Researcher: The target is bacterial 5-hydroxyisourate hydrolase, with this sequence: MISTHVLDVSIGRPAPGMRVTASRVEDTRRSTIAADVTDSEGRVRELVPDMALVGGGVFELTFETGTYFSARGVTHFHPRVTVTIEVADPSQHYHVPVLVSPFGYTTYRGS

The starting minibinder is: GLSAAERRRRERLVEEGAERLERRLPGDDASEDEVLRRVAELAPEHLEELREELGDEAQVAFVQFQAKMQVILERRARRRQ

The predicted pose of the binder on its target:
């Protein structure tokens, strides 16, 4: 299962209302398999369910950060942020926090 | 652009901020929610410090600080696994 949590570290708050999509990547082909919006705590608790991870592989998580900052009137650099992850064991939980600011971001495998 | 001395000052402020962040994060037994809440409290404080010390260069410094924050958070996450 893939979950995410988005924080806006420039203001020290969750980033609610951010669109997030997940795509499976095979060679040069990319197919969107999930889309959701972060909740009031900046979370998508189940972005990609276990059965959508079967077979493992490479996934791209796309965060519509530009739309988020534009709605707040904030000048920003990235129109969106894409985080590529490899799912070697599809039975594991992959939590992907993303800490955004107008001109940078941080991501890592969370717990 | 910046002089060599100005770049070293920026780098020092970024390193000091990252070290301060790491010291003020909760212990290894804290949940990730607790860690991220603390990051959310501390990161804007450091941004304000960078603005006061560096003016127009604060944004570049904050991006550099975020890169160090990533290393800190990755290390902590690895220890919990």
């Amino acid at each position: 299962m893939i979950s995410t949590h988005v924080l806006d570290v420039s203001i020290g708050r969750p980033a609610p209302g951010m669109r997030v999509t997940a795509s499976r990547v095979e060679d040069t082909r990319r197919s969107t398999i999930a889309a959701d919006v972060t909740d009031s705590e900046g979370r998508v608790r189940e972005l990609v369910p276990d059965m959508a991870l079967v077979g493992g592989g490479v996934f791209e998580l796309t965060f519509e950060t530009g739309t988020y900052f534009s709605a707040r009137g904030v000048t920003h650099f990235h129109p969106r942020v894409t985080v590529t992850i490899e799912v070697a064991d599809p039975s594991q939980h992959y939590h992907v926090p993303v800490l955004v600011s107008p001109f940078g971001y941080t991501t890592y495998r969370g717990s | 652009g910046l002089s060599a001395a100005e770049r070293r000052r920026r780098e020092r402020l970024v390193e000091e901020g990252a070290e301060r962040l790491e010291r003020r994060l909760p212990g290894d037994d804290a949940s990730e929610d607790e860690v991220l809440r603390r990051v959310a409290e501390l990161a804007p404080e450091h941004l304000e410090e960078l603005r006061e010390e560096l003016g127009d260069e604060a944004q570049v410094a904050f991006v550099q600080f975020q890169a160090k924050m990533q290393v800190i958070l990755e290390r902590r996450a690895r220890r919990r696994q």

Modeller: Every structure and binding effect here is computed rather than measured.

Researcher: What does Ala43Ile, in the binder's second helix, do?

Modeller: Predicted affinity is lower than for the starting design, our reference. Alanine only grazes the target's Val9, while isoleucine rests against it. But binder Leu36 loses target Leu99, binder Pro44 loses target Ile11, and binder Arg37 comes near the like-charged target Arg43. The extra bulk may shift the helix out of place.

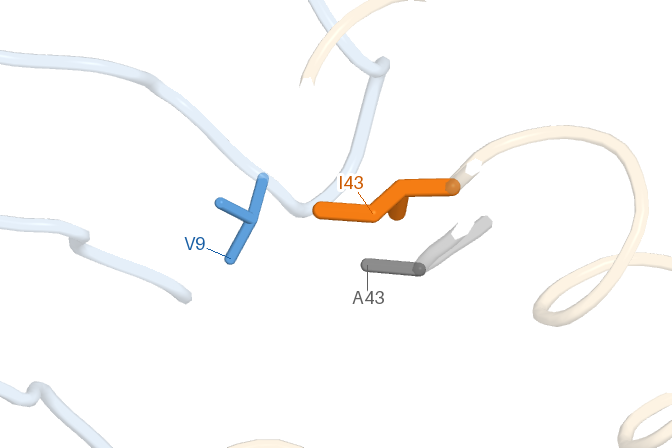
Ala43Ile beside target Val9, with the old side chain gray, the new one orange and target residues blue. Here and below, any dashes link polar atoms that lie close in one sampled model; a bond that most other predictions lack is treated as absent in the text.

Researcher: What about Gln59Phe together with Arg80Tyr, both in the third helix?

Modeller: This candidate has far lower predicted affinity. In the reference, Gln59 lies against target Phe103 and Arg80 hydrogen-bonds to target Ser111. With both aromatic replacements, the binder has no reliable placement, so there are no new contacts to interpret and neither change can be singled out.

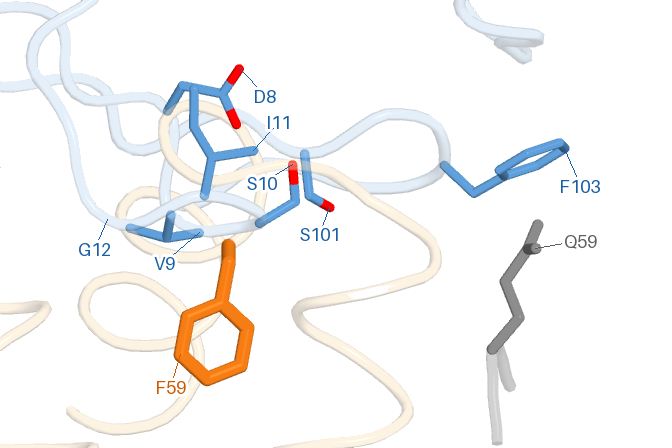
Gln59Phe laid onto the reference pose, near target Val9, Ser101 and Phe103.

Researcher: And Glu32Ser with Ala43Phe, in the second helix?

Modeller: Predicted affinity is much lower, and the binding arrangement is again uncertain. Glu32 normally hydrogen-bonds to the target's Tyr108 and Ser111 backbone and touches its Gly110. Serine may be too short for that, and phenylalanine may crowd target Val9, but the pair doesn't separate these possibilities.

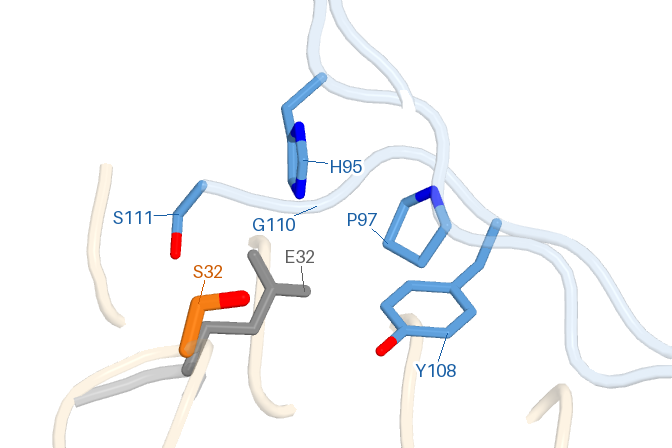
Glu32Ser with target His95, Pro97, Tyr108, Gly110 and Ser111.

Researcher: How does Arg80Thr fare, near the binder's C-terminus?

Modeller: Predicted affinity is about the same, so the reference stays. The hydrogen bond to target Ser111 disappears, and threonine finds no lasting partner. That bond at the edge of the interface seems to contribute little.

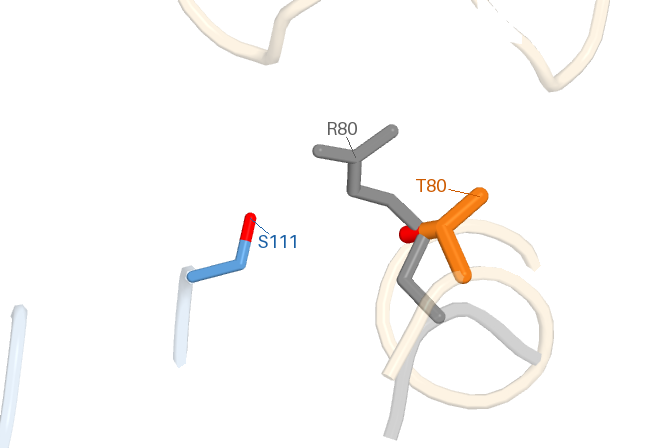
Arg80Thr beside target Ser111.

Researcher: What happens with Arg37Tyr, in the second helix?

Modeller: Predicted affinity is higher, and this becomes the reference. Arginine makes no persistent contact, whereas tyrosine lies against His5 and Leu7 on a target strand. Binder Leu36 also gains target Tyr108, and binder Ala43 settles against target Val9. The ring probably covers surface that suits a flexible, charged side chain poorly, especially with target Arg43 nearby.

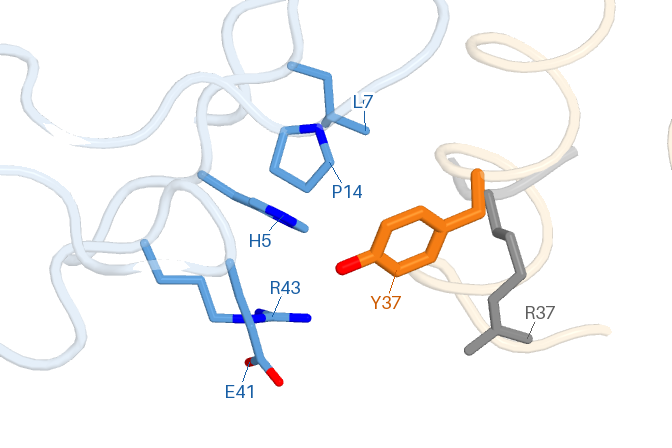
Arg37Tyr with target His5, Leu7, Pro14, Glu41 and Arg43.

Researcher: And Gln59Asp, in the third helix?

Modeller: It gives higher predicted affinity and is carried forward. Aspartate touches target Phe103 just as glutamine does, and elsewhere binder Tyr37 gains a hydrogen bond to target His5. The local contacts don't explain the improvement, and aspartate has no evident charged partner on the target.

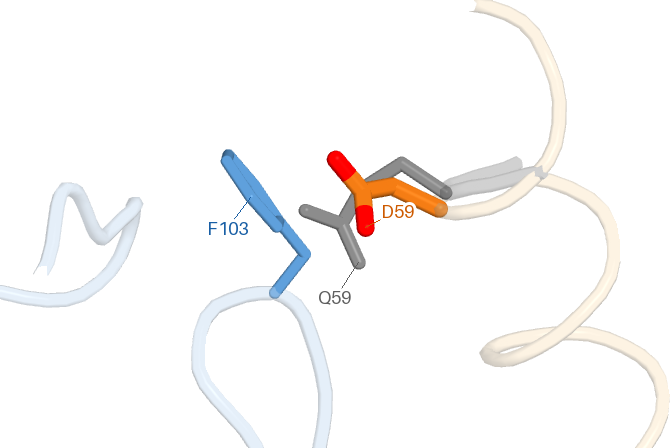
Gln59Asp beside target Phe103.

Researcher: What comes of Pro44Ala in the second helix, plus Lys68His in the third?

Modeller: The pair has higher predicted affinity, and both replacements enter the reference. Proline sits against target Ser10, Ile11 and Gly12. Alanine keeps Ile11 and adds a backbone-to-backbone hydrogen bond with target Val9, plausibly because it has the amide hydrogen that proline lacks. Binder Glu32 gains a hydrogen bond to target Ser111, while the Tyr37 bond to target His5 goes. Neither residue at binder position 68 consistently touches the target. The new backbone bond is an attractive explanation, but no candidate isolates it.

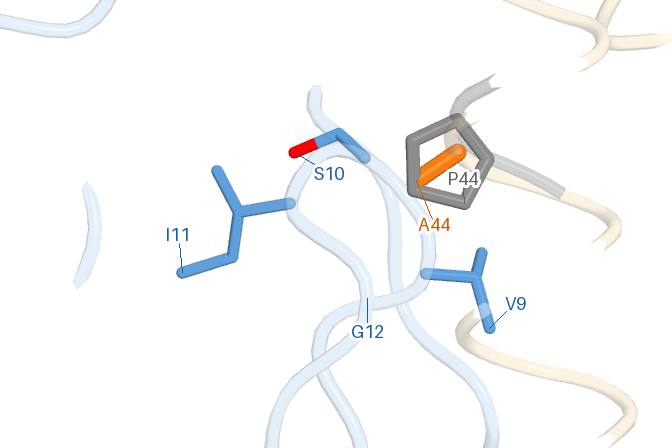
Pro44Ala with target Val9, Ser10, Ile11 and Gly12.

Researcher: What does reversing a charge with Glu32Arg do?

Modeller: Predicted affinity is lower. Glutamate engages the target's C-terminal loop at Tyr108, Gly110 and Ser111. Arginine leaves that loop to lie against target His95 and hydrogen-bond with it. Binder Asp33 and Leu36 pick up target His5, but Leu36 loses target Leu99. The new contacts apparently don't make up for releasing the loop, where a carboxylate is well suited to accepting hydrogen bonds.

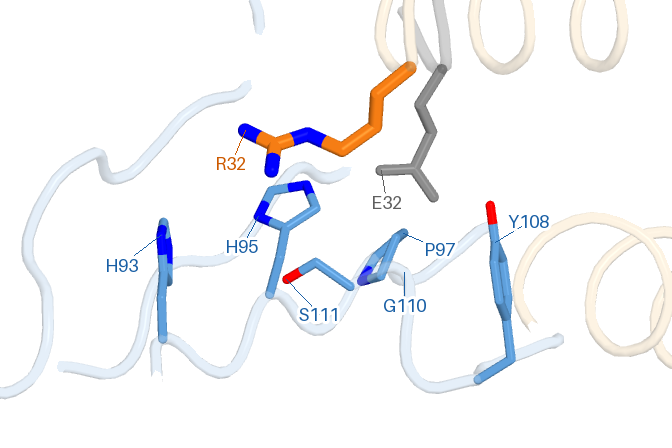
Glu32Arg with target His93, His95, Pro97, Tyr108, Gly110 and Ser111.

Researcher: How about Met69Ile, in the third helix?

Modeller: Predicted affinity is essentially unchanged, and the reference keeps methionine. That side chain reaches both Leu99 and Thr106 of the target, while the shorter, branched isoleucine only brushes Leu99. Binder Glu32 also loses a hydrogen bond to target Ser111. A looser fit seems tolerable with this nonpolar substitute.

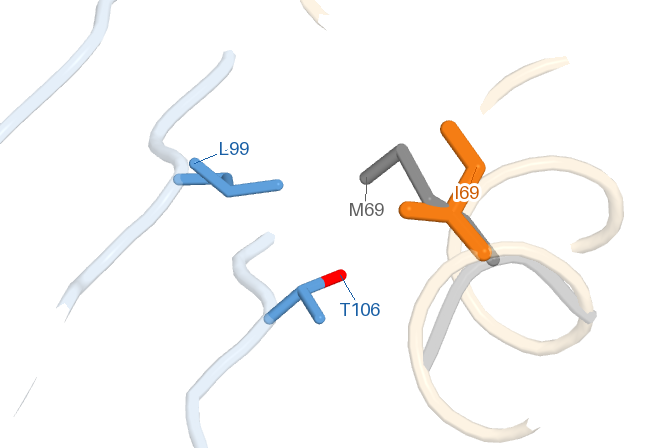
Met69Ile with target Leu99 and Thr106.

Researcher: And Leu36Ala, in the second helix?

Modeller: The candidate comes out lower in predicted affinity. Leucine nestles among the target's Leu7, Pro97, Leu99 and Tyr108, whereas alanine makes only glancing contact with target His5, Leu7 and Tyr108. Although binder Arg80 regains its bond to target Ser111, binder Gln66 loses its bond to the target's Leu99 backbone and binder Ala77 loses target Tyr108. A methyl group probably leaves this hydrophobic patch underfilled, loosening the neighbouring helix too.

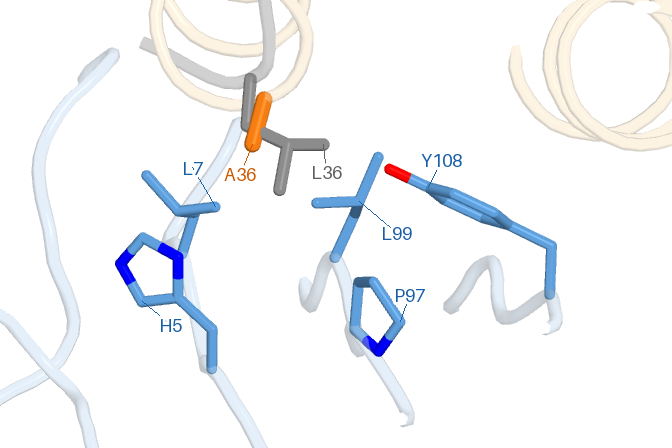
Leu36Ala with target His5, Leu7, Pro97, Leu99 and Tyr108.

Researcher: Gln66Asn keeps an amide in the third helix. What is the result?

Modeller: Lower predicted affinity. The glutamine side chain hydrogen-bonds to the target's Leu99 backbone, Ser101 and Thr106. With asparagine, only the bond from the binder's own backbone to Thr106 remains. Hydrogen bonds depend closely on distance and angle, so the same amide on a shorter stalk likely cannot reach those partners.

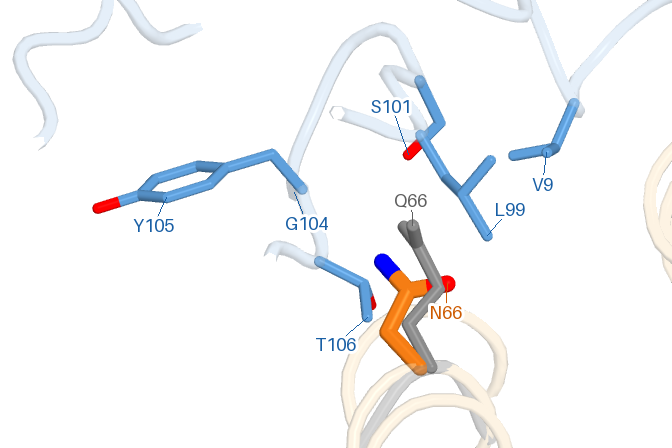
Gln66Asn with target Val9, Leu99, Ser101, Gly104, Tyr105 and Thr106.

Researcher: What about its neighbour, with Phe65Tyr?

Modeller: Predicted affinity is higher, making this the new reference. Neither ring stays in contact with the target. Binder Gln66 now also rests against target Tyr105, while binder Glu32 gives up a hydrogen bond to target Ser111. The effect may be indirect, through how the helix sits, but the contacts don't establish a cause.

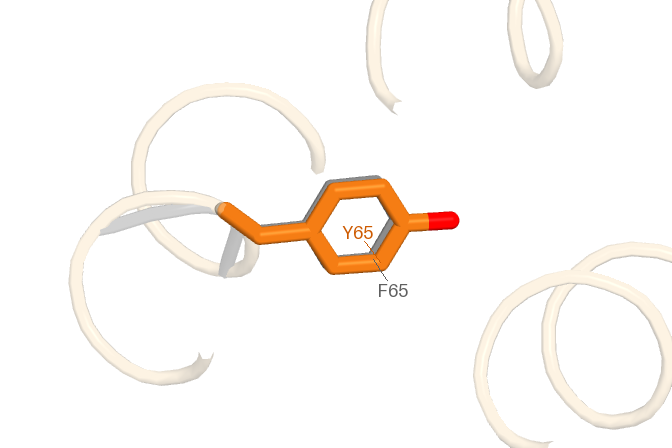
Phe65Tyr, with no target residue close enough to be drawn.

Researcher: How does Phe62Thr, one turn earlier, compare?

Modeller: Its predicted affinity is far lower. Phenylalanine spans target Val9 and Ser101, and with threonine the binder has no dependable docking position. There are no new contacts to read, but the result suggests that the large nonpolar ring is an anchor that a small polar side chain cannot replace.

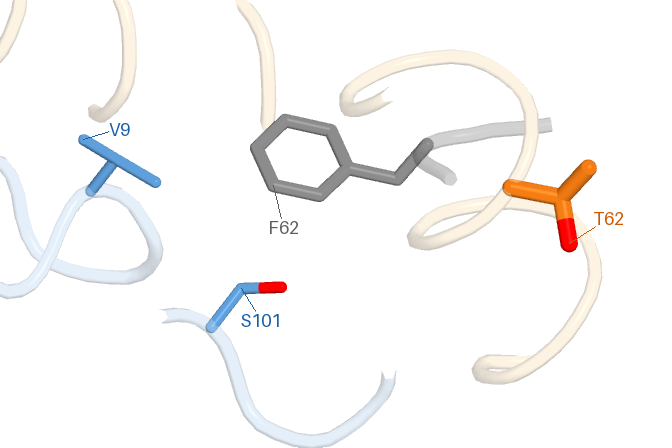
Phe62Thr laid onto the reference pose, with target Val9 and Ser101.

Researcher: What does Met69Thr give?

Modeller: Predicted affinity is lower here. Methionine's contacts with target Leu99 and Thr106 shrink to a faint touch on Thr106. Binder Gln66 also loses target Tyr105 and its hydrogen bonds to Thr106. Since isoleucine is branched too and is tolerated, threonine's smaller size and polarity are likelier causes than branching.

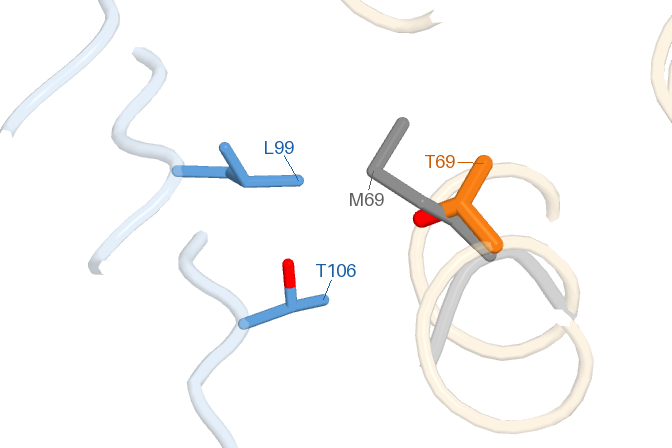
Met69Thr with target Leu99 and Thr106.

Researcher: And Glu32Ser on its own?

Modeller: Alone, it gives lower predicted affinity. The hydrogen bonds to target Tyr108 and the Ser111 backbone vanish, and serine merely skims target His95 and Ser111. Binder Tyr37 loses target Pro14 and binder Ala77 loses target Tyr108, though binder Ala43 gains target Val9. As arginine also fares worse here, the loop seems to favor both glutamate's reach and its ability to accept hydrogen bonds.

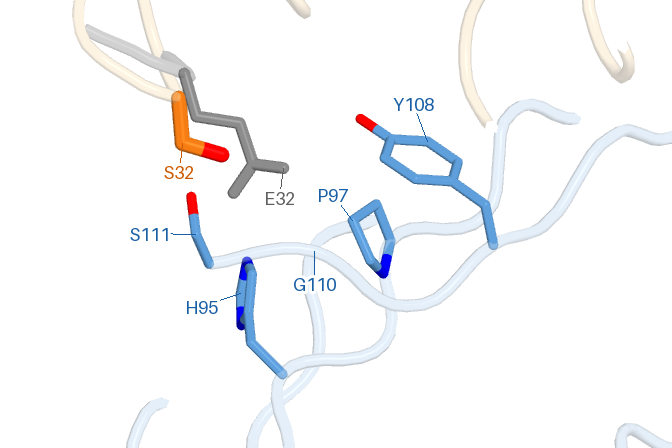
Glu32Ser with target His95, Pro97, Tyr108, Gly110 and Ser111.

Researcher: What is the effect of Gln64Glu, in the third helix?

Modeller: Predicted affinity hardly moves, and the reference stands. Neither side chain has a regular partner on the target, so the added negative charge probably has little to act on.

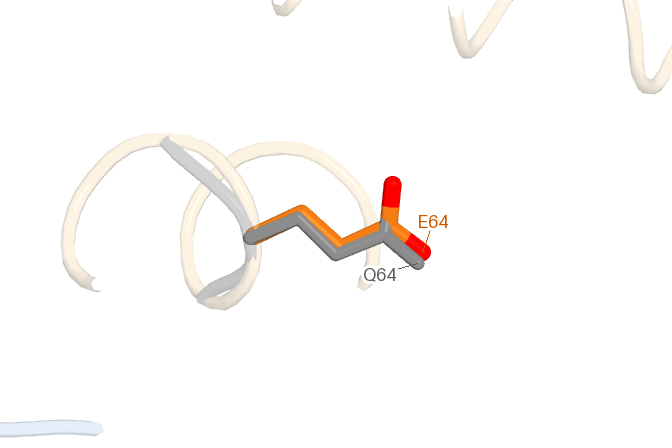
Gln64Glu, with no target residue near enough to be shown.

Researcher: And Asp33Gln, in the second helix?

Modeller: This leaves predicted affinity about level, so aspartate stays. Its salt bridge with target Arg43 becomes a hydrogen bond from glutamine to the same residue. A neutral polar partner appears to serve about as well as a charged one.

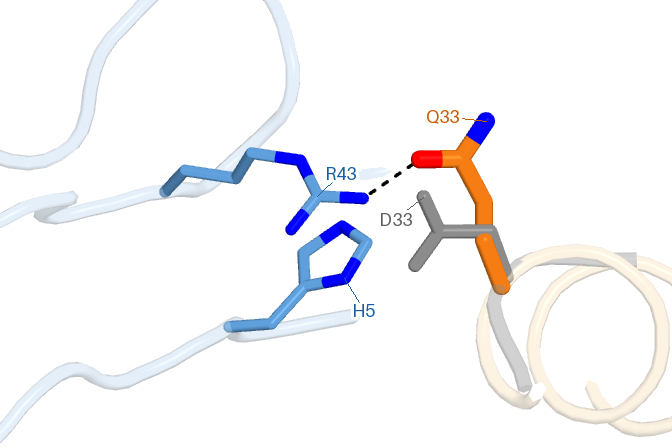
Asp33Gln with target His5 and Arg43.

Researcher: Which design is best overall?

Modeller: The one carrying Arg37Tyr, Pro44Ala, Gln59Asp, Phe65Tyr and Lys68His. Its predicted affinity is far higher than the starting design's, and its interface is modelled with confidence.

Its sequence is: GLSAAERRRRERLVEEGAERLERRLPGDDASEDEVLYRVAELAAEHLEELREELGDEADVAFVQYQAHMQVILERRARRRQ

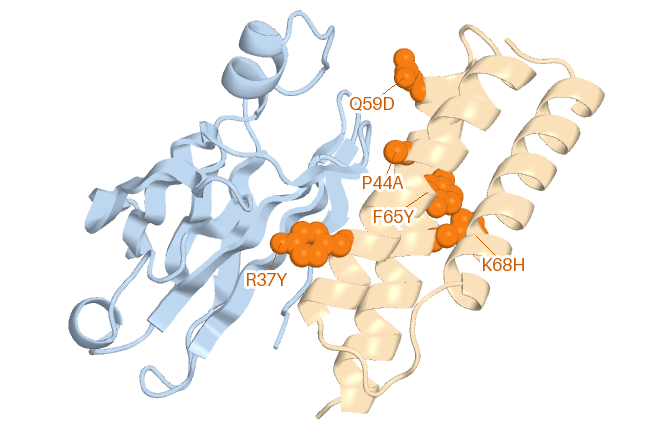
The whole final complex, with the target pale blue, the binder pale orange and side chains that differ from the start as orange spheres.

Researcher: What does this target want from a binder?

Modeller: The predictions favor two helices covering its strands and nearby loops with nonpolar and aromatic side chains. Binder Leu36 fills the patch formed by target Leu7, Pro97, Leu99 and Tyr108. Binder Phe62 spans target Val9 and Ser101, and binder Tyr37 covers target His5, Leu7 and Pro14. Binder position 69, beside target Leu99, suits a sizeable nonpolar residue such as methionine or isoleucine.

The polar contacts need reach: binder Gln66 for the target's Leu99 backbone, Ser101 and Thr106, and binder Glu32 for the target's C-terminal loop. Alanine at binder position 44 allows a backbone bond to target Val9, though its benefit is seen only alongside His68. Asp59 and Tyr65 in the binder are also favored, for unclear reasons, while positions 33, 64 and 80 tolerate the polar alternatives tried.

The predictions argue against shrinking binder residues 32, 36, 62 or 66, reversing the charge at 32, putting a small polar residue at 69, or adding bulk at 43.